Interviewer: Let's put both chains on the page. The target is a NADAR family protein from Streptomycetaceae, perhaps one domain of it: MTGAVPHRVEDRAVRSYWALSAADPAVHDQIRDTESGRDADELGGRVERRAHWHLKRLAVMRGLLEAKFTQHPALAEILLDTGDSRISYTGLSDSPFWRDIPDHRGRNWMGRLLELTRSELVIQRTLGPTDRSKQ
The binder is a nanobody, numbered sequentially along its chain, and this is the first parent sequence: EVQLVESGGGLVQPGGSLRLSCAASGRTFSLDVTGWFRQAPGQEREFVALIISRSGATDYSDSAKGRFTISRDNAKNTVYLQMNSLKPEDTGVYFCAAVGIGNPLTDYWGQGTQVTVSS

The two are predicted to dock like this:
Amino acid sequence: MTGAVPHRVEDRAVRSYWALSAADPAVHDQIRDTESGRDADELGGRVERRAHWHLKRLAVMRGLLEAKFTQHPALAEILLDTGDSRISYTGLSDSPFWRDIPDHRGRNWMGRLLELTRSELVIQRTLGPTDRSKQ
Amino acid sequence: EVQLVESGGGLVQPGGSLRLSCAASGRTFSLDVTGWFRQAPGQEREFVALIISRSGATDYSDSAKGRFTISRDNAKNTVYLQMNSLKPEDTGVYFCAAVGIGNPLTDYWGQGTQVTVSS
Repeated sequence: MTGAVPHRVEDRAVRSYWALSAADPAVHDQIRDTESGRDADELGGRVERRAHWHLKRLAVMRGLLEAKFTQHPALAEILLDTGDSRISYTGLSDSPFWRDIPDHRGRNWMGRLLELTRSELVIQRTLGPTDRSKQ
Repeated sequence: EVQLVESGGGLVQPGGSLRLSCAASGRTFSLDVTGWFRQAPGQEREFVALIISRSGATDYSDSAKGRFTISRDNAKNTVYLQMNSLKPEDTGVYFCAAVGIGNPLTDYWGQGTQVTVSS
């Protein structure tokens, strides 16, 4: 069973990710202003990375996903509806790091981060927001 | 602010093992990702392994996969790199590095610990 996340949510995170990854500030604006995550991924893949990006990229994407699902409760429900299923990311990125690729070539870090975000949302729901009571 | 201190480096024969430690102090509850990089003389720092603090999920470079294991002891705020089947190519200074929650573009680095695998 494969869980799905709406393309639009992933698209914004991908655009922000690639924009933040670029060493040159002028390139940040160019990537941010693309029409889609695919365009951002294609442009971002060709530019120079910030120093030590291998350390930062997981933390950056994790934060972007957390923010998106916090800001969009309807999308959070979709993510929660995937239950405990493994989430396989096969989006537009050509990165073996981010996507699930057949023959064990992909690391599926986008899918793995979505699973982590899902788990954090479950914890948040279990603790309950005290200001959300109907009392 | 976080301080990172590495230990466990040394001289070892090919095929041997070493366990590196990275002790974190300060505002350690704010750490998101901790990892290991290495640098041979005249080379750029190379990613080795990382671990996500909250989940324990890990990632490895191709050269480390299958031989090295990163782990964390939450009680001690310490991250370990178990290195097995060491090769001369693993020689270098090993650095612990981390990024914090909420500001992942700011990273923290230790001073490094020397690993020498003599042929």
Where on the target does it sit?

Designer: Mostly on target helices, along a stretch from W53 to E66 and another around W109 to E120, with loop residues such as R50, H52 and R107 at the edges. The surface mixes greasy residues (L55, L58, A59, W109, L116) with many positive ones (K56, R62, R107) and a few acids (E66, E120). Structures and binding changes alike are computed, the latter from a structure prediction model's confidence in each variant's interface; nothing here is measured.

Interviewer: The first round makes the replacement D32->N/D59->S. Does it give the binder better affinity than the parent sequence has?

Designer: No, much poorer predicted affinity, so the parent sequence stays. In the parent, binder D32, in CDR1, forms a salt bridge with target R62. Binder D59, in CDR2, forms one with R107 and also hydrogen-bonds and packs against W109. The model finds no trustworthy placement for the variant, so there are no new contacts to read. Both new side chains are neutral, and losing negative charge opposite two arginines probably hurts, though the round can't divide the blame.

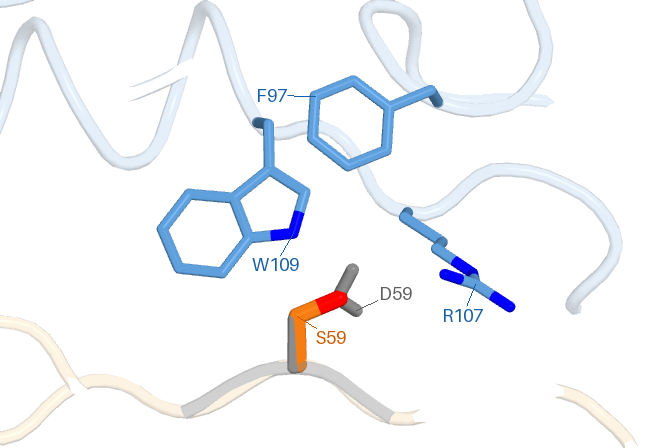
D59->S laid onto the earlier pose, near target F97, R107 and W109, with the old side chain gray, the new one orange and the target blue. Only one of the repeated predictions is pictured each time, with dashes for its possible hydrogen bonds; the text goes by what most predictions agree on, which may be fewer bonds.

Interviewer: Next, D32->P/D59->N. Is that tolerated without loss of affinity?

Designer: No, a large loss is predicted, and the parent sequence is kept. The same two acids go, and again the model can't place the complex with confidence. Proline and asparagine carry no charge, so neither can replace a salt bridge to R62 or R107. That fits the result without saying which change matters more.

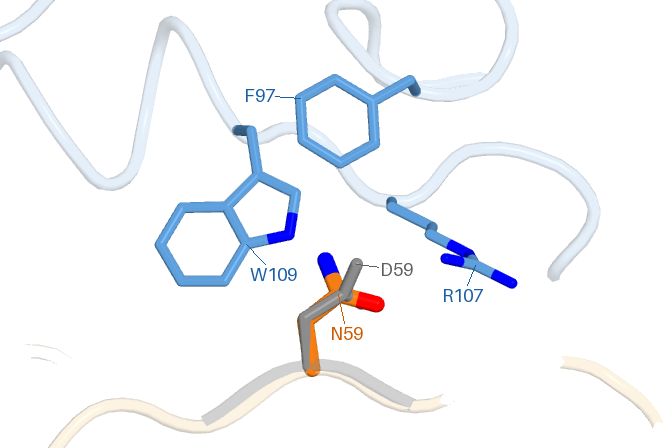
D59->N laid onto the earlier pose, near target F97, R107 and W109.

Interviewer: Now A57->L/D107->E. Does this variant enhance binding to the target?

Designer: Yes, binding is predicted to improve, and this becomes the parent sequence. Residue 57, in CDR2, rests on target W109 both before and after; leucine simply offers more greasy surface there. In CDR3, E107 keeps the contact and salt bridge that D107 had with K56 and adds a hydrogen bond to H52. A backbone hydrogen bond from binder T58 to R112 disappears. Either replacement could be behind the gain, since they arrive together.

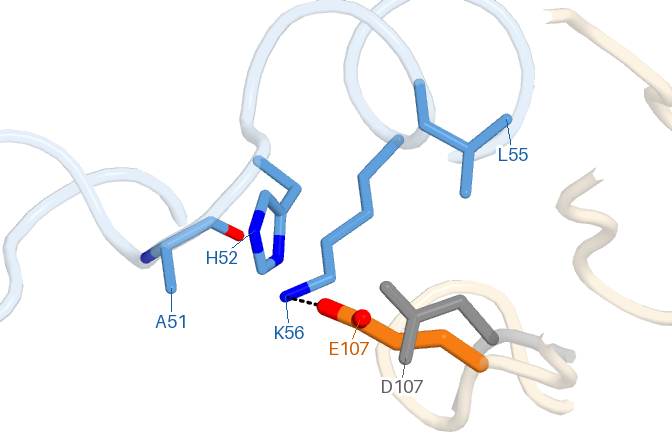
D107->E beside target A51, H52, L55 and K56.

Interviewer: Suppose the parent sequence acquires D32->E/R54->H. Which way would binding move?

Designer: Downward, by the model's estimate, so the parent sequence doesn't change. E32 still packs on A59 and keeps its salt bridge with R62. R54, in CDR2, had a salt bridge with target E120 but also sat close to R62, a like charge; H54 has no steady contact. Losing the E120 bridge may outweigh the relief from that repulsion. Elsewhere, binder A97 loses its packing on L55, while F29 gains a contact with Q135.

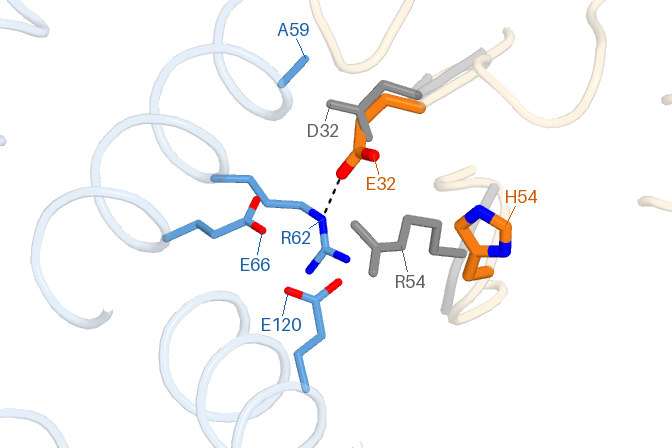
D32->E and R54->H near target A59, R62, E66 and E120.

Interviewer: Does D32->S/E107->D impair binding?

Designer: Yes, predicted binding is badly impaired, and the parent sequence stands. S32 only grazes A59 and R62, and the salt bridge is gone. D107 keeps its bridge to K56 but loses the hydrogen bond to H52. Since the starting nanobody also had D107, the uncharged serine facing R62 looks the likelier burden, but that is an inference, not an isolated result.

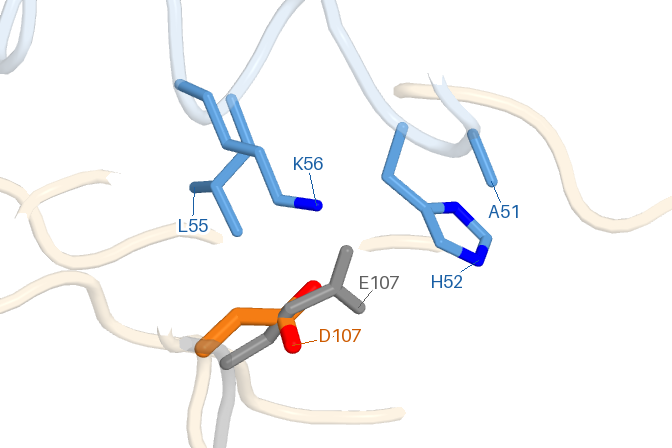
E107->D beside target A51, H52, L55 and K56.

Interviewer: Then L57->R/L105->F. Is affinity better than the parent sequence's?

Designer: No, far poorer affinity is predicted, and the parent sequence is retained. L57 packs on W109, and L105, in CDR3, packs on R50. The model offers no reliable pose for the variant. Arginine puts a positive charge where leucine made a greasy contact, which may be costly on a target this rich in arginine. What F105 does can't be judged from this pair.

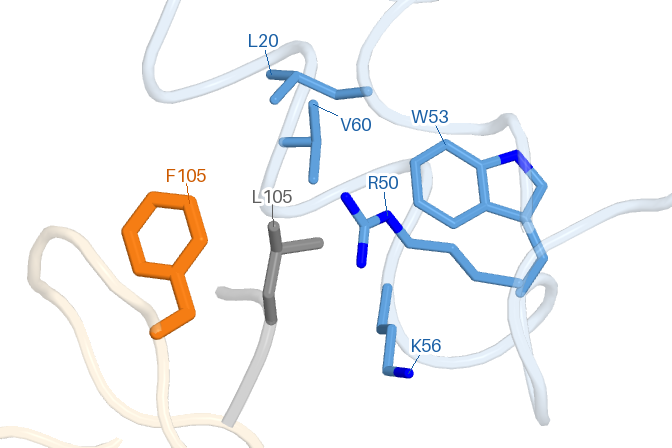
L105->F laid onto the earlier pose, near target L20, R50, W53, K56 and V60.

Interviewer: What about D59->N/A98->G? Is it tolerated?

Designer: No, a heavy loss of affinity is predicted, and the parent sequence remains. D59 bridges to R107 and packs on W109, while A98, in CDR3, only brushes L55. The variant's placement is too uncertain to interpret. As A98 has so little contact to lose, the missing charge at 59 is the more plausible cause.

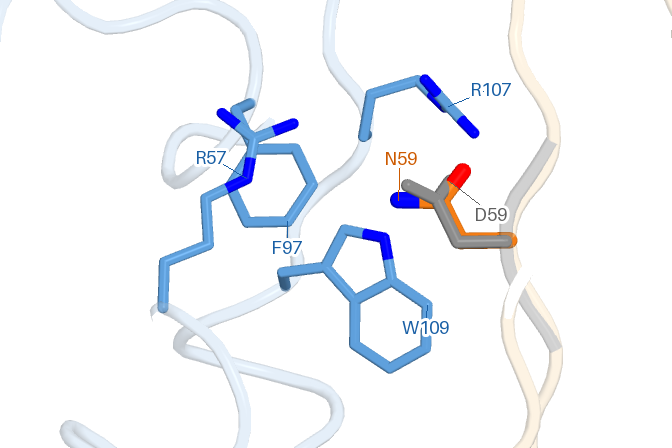
D59->N laid onto the earlier pose, near target R57, F97, R107 and W109.

Interviewer: Does D59->Y/L105->A enhance binding?

Designer: No, it is predicted to reduce binding severely, so the parent sequence carries on. Tyrosine is aromatic and could in principle suit W109, but it has no charge to offer R107. Alanine at 105 leaves much less side chain to cover R50. Either could hurt, and the model gives no dependable pose that would settle it.

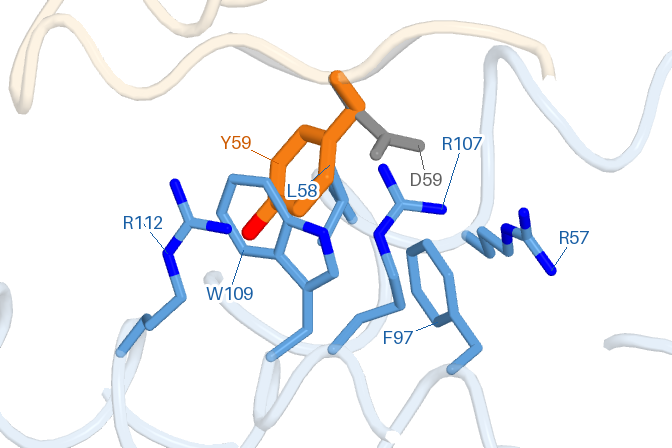
D59->Y laid onto the earlier pose, near target R57, L58, F97, R107, W109 and R112.

Interviewer: If the parent sequence takes on G35->L/L50->V, which direction does binding go?

Designer: Sharply downward, the model suggests, and the parent sequence holds. G35, in CDR1, lies lightly against L55, and L50, in CDR2, packs on L58. No convincing pose comes back. Leucine is far bulkier than glycine and valine is smaller than leucine, so crowding at one site and a thinner contact at the other are both possible.

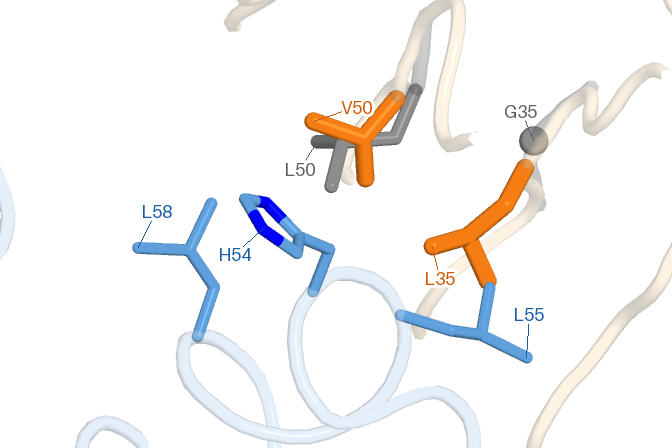
G35->L and L50->V laid onto the earlier pose, near target H54, L55 and L58.

Interviewer: Does L50->F/L57->K impair binding?

Designer: Yes, severe impairment is predicted, and the parent sequence is unchanged. F50 stays greasy but is larger than the leucine that fits against L58. K57, like arginine in the earlier round, swaps a greasy contact with W109 for a positive charge, which may be the bigger problem. The pose is again unreliable, so the two effects stay tangled.

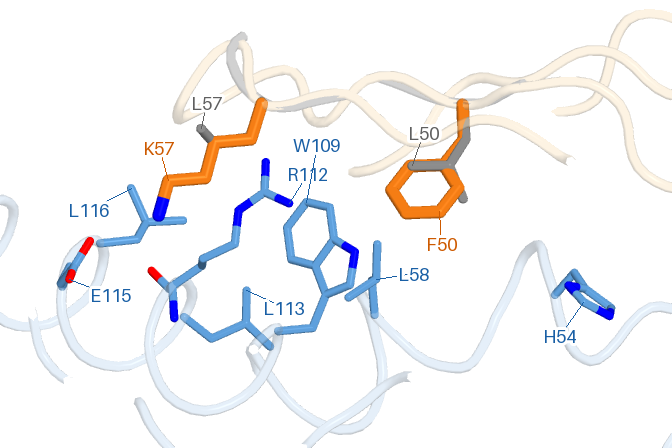
L50->F and L57->K laid onto the earlier pose, near target H54, L58, W109, R112, L113, E115 and L116.

Interviewer: Next is D32->V/A98->N. Better affinity than the parent sequence?

Designer: No, much poorer affinity is predicted, and the parent sequence stays in place. Valine could still touch A59, but it can't form D32's salt bridge with R62. A98 barely meets L55, so asparagine there has little contact to disturb. The lost charge is the likelier reason, although the model has no firm pose to confirm it.

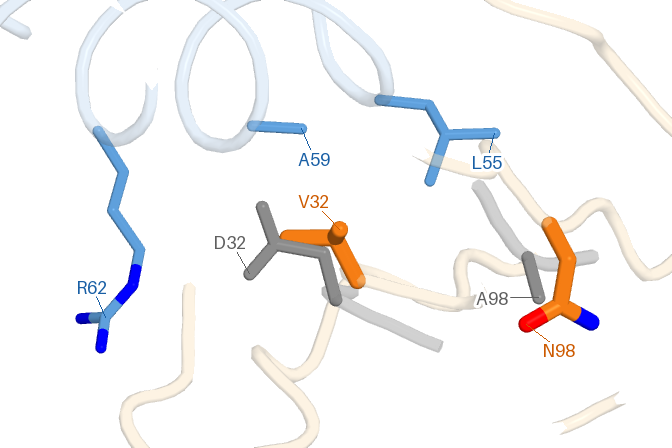
D32->V and A98->N near target L55, A59 and R62.

Interviewer: And A97->V/P104->E, is that tolerated?

Designer: No, a large drop in affinity is predicted, and the parent sequence continues. Both residues are in CDR3: A97 packs on L55, and P104 on A59 and V60. Valine is only a little bigger than alanine, while glutamate sets a charge against two greasy residues. That charge is the natural suspect, but the model can't place the variant confidently.

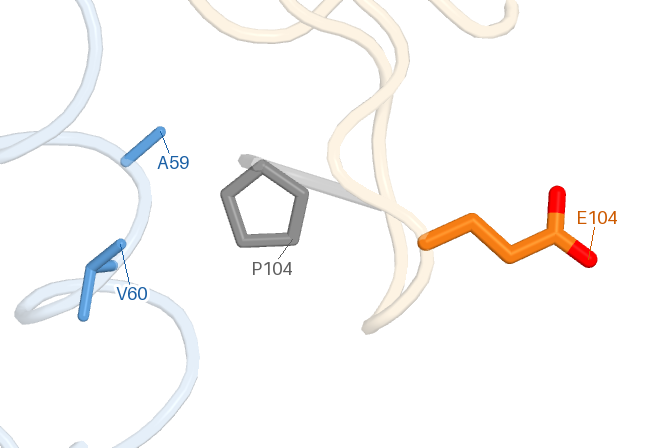
P104->E laid onto the earlier pose, near target A59 and V60.

Interviewer: Now I101->R/G102->T, also in CDR3. Does it enhance binding?

Designer: Yes, enhanced binding is predicted, and this variant becomes the parent sequence. I101 merely grazes R62. R101 forms a salt bridge with E66, despite having R62's like charge nearby. Residue 102 has no steady contact before or after, so the new bridge is the clearest explanation, though the replacements aren't tested apart. Binder L105 also picks up packing on W53, and E107 loses its hydrogen bond to H52.

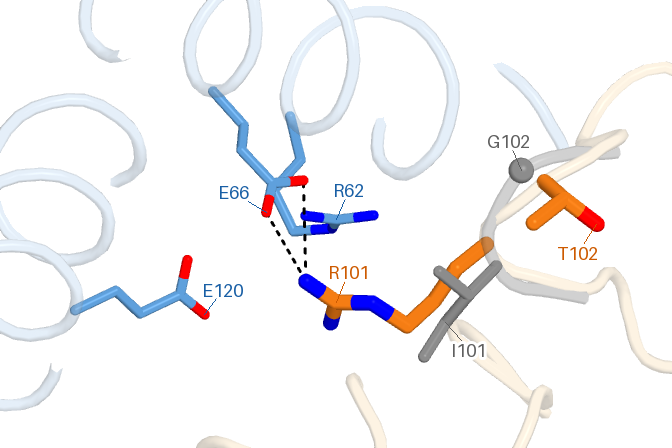
I101->R and G102->T near target R62, E66 and E120.

Interviewer: Imagine the parent sequence with T34->S/L57->H. Which way does binding move?

Designer: Downward, as modelled, so the parent sequence is not replaced. H57 still packs on W109 and even reaches L116, and E107 regains its hydrogen bond to H52. T34, in CDR1, gives up only a faint touch on L55. The contacts don't really account for the loss; histidine being more polar than leucine beside greasy residues is one possible reason.

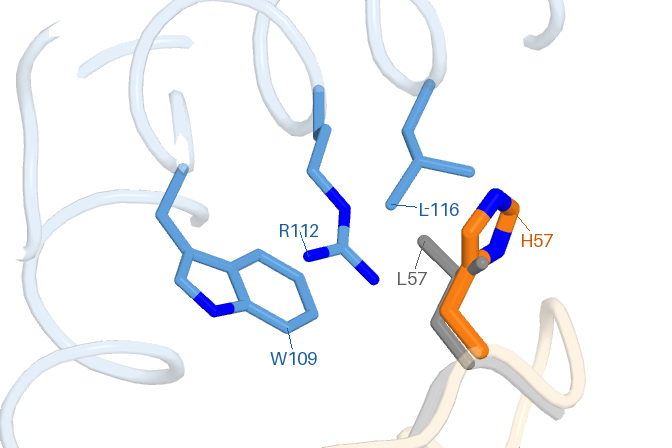
L57->H near target W109, R112 and L116.

Interviewer: Does D59->V/P104->Q impair binding?

Designer: Yes, strong impairment is predicted, and the parent sequence is kept. Valine could offer W109 a greasy surface but can't bridge to R107. Glutamine is polar where proline packs on A59 and V60. Both changes look unfavorable on chemistry, and without a credible pose they can't be ranked.

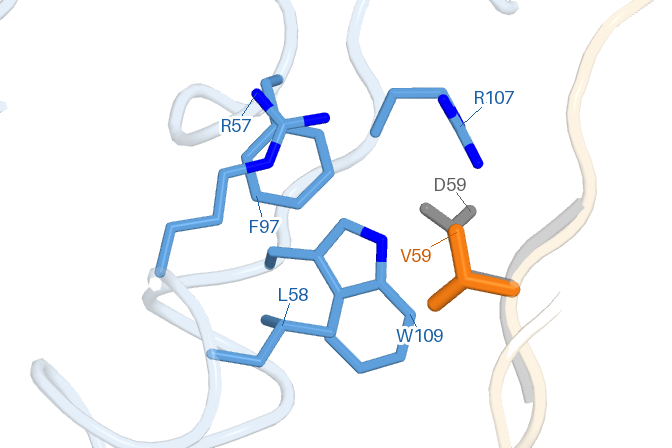
D59->V laid onto the earlier pose, near target R57, L58, F97, R107 and W109.

Interviewer: And S55->A/L105->F? Is affinity better than the parent sequence's?

Designer: Yes, better affinity is predicted, and the variant becomes the parent sequence. A55, in CDR2, keeps the packing on L116 that S55 had. F105 spreads from R50, W53 and K56 to L20 and V60 as well, so a larger aromatic surface probably helps. D59 also gains a salt bridge with R57, while D32 loses its packing on A59. The pair isn't separated, so the credit is shared.

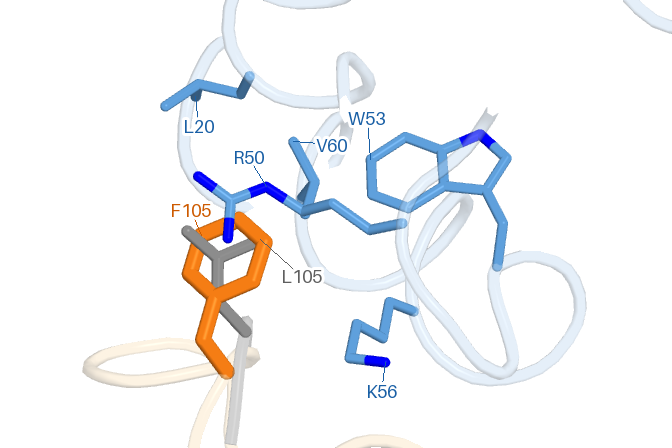
L105->F among target L20, R50, W53, K56 and V60.

Interviewer: Which sequence is the overall best?

Designer: This last one, predicted to bind far better than the starting nanobody, with moderate confidence in its interface: EVQLVESGGGLVQPGGSLRLSCAASGRTFSLDVTGWFRQAPGQEREFVALIISRAGLTDYSDSAKGRFTISRDNAKNTVYLQMNSLKPEDTGVYFCAAVGRTNPFTEYWGQGTQVTVSS

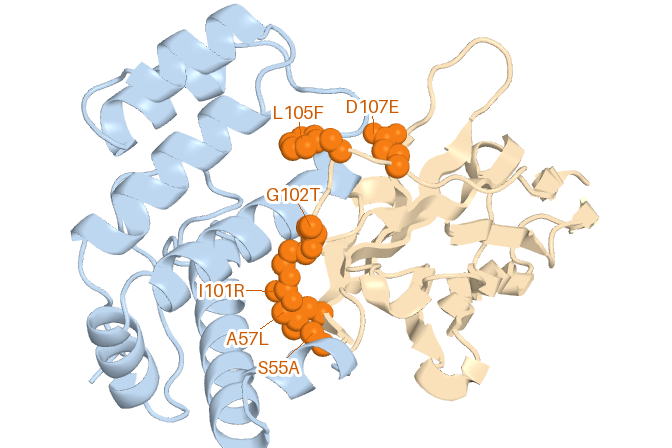
The whole complex, target pale blue and binder pale orange, with the side chains that differ from the start as orange spheres.

Interviewer: So what does this target want from a binder?

Designer: The predictions favor acids facing its positive patches. At 59, aspartate bridges to R107, and serine, asparagine, tyrosine and valine all come out far worse, though always alongside another change. At 32, aspartate meets R62; every uncharged substitute fares far worse, again in pairs, and glutamate keeps the bridge in a variant that still loses ground. At 107, an acid suits K56, with glutamate appearing in the better designs.

Greasy side chains suit the spaces between. Position 57 favors leucine against W109 over arginine, lysine or histidine. Leucine at 50 and proline at 104 are best left alone on this evidence. Phenylalanine at 105 covers the most surface, but it appears in one poor pairing, with L57->R, and one good one, so its benefit seems to depend on its company. Arginine at 101 is the useful exception to the rule about positive charge, because E66 is there to receive it.

What to avoid, then, is neutralizing the acids at 32 and 59, or setting charge against the greasy patches. Since replacements came in pairs, these are leanings rather than proofs, and whether any of these designs truly binds remains unknown.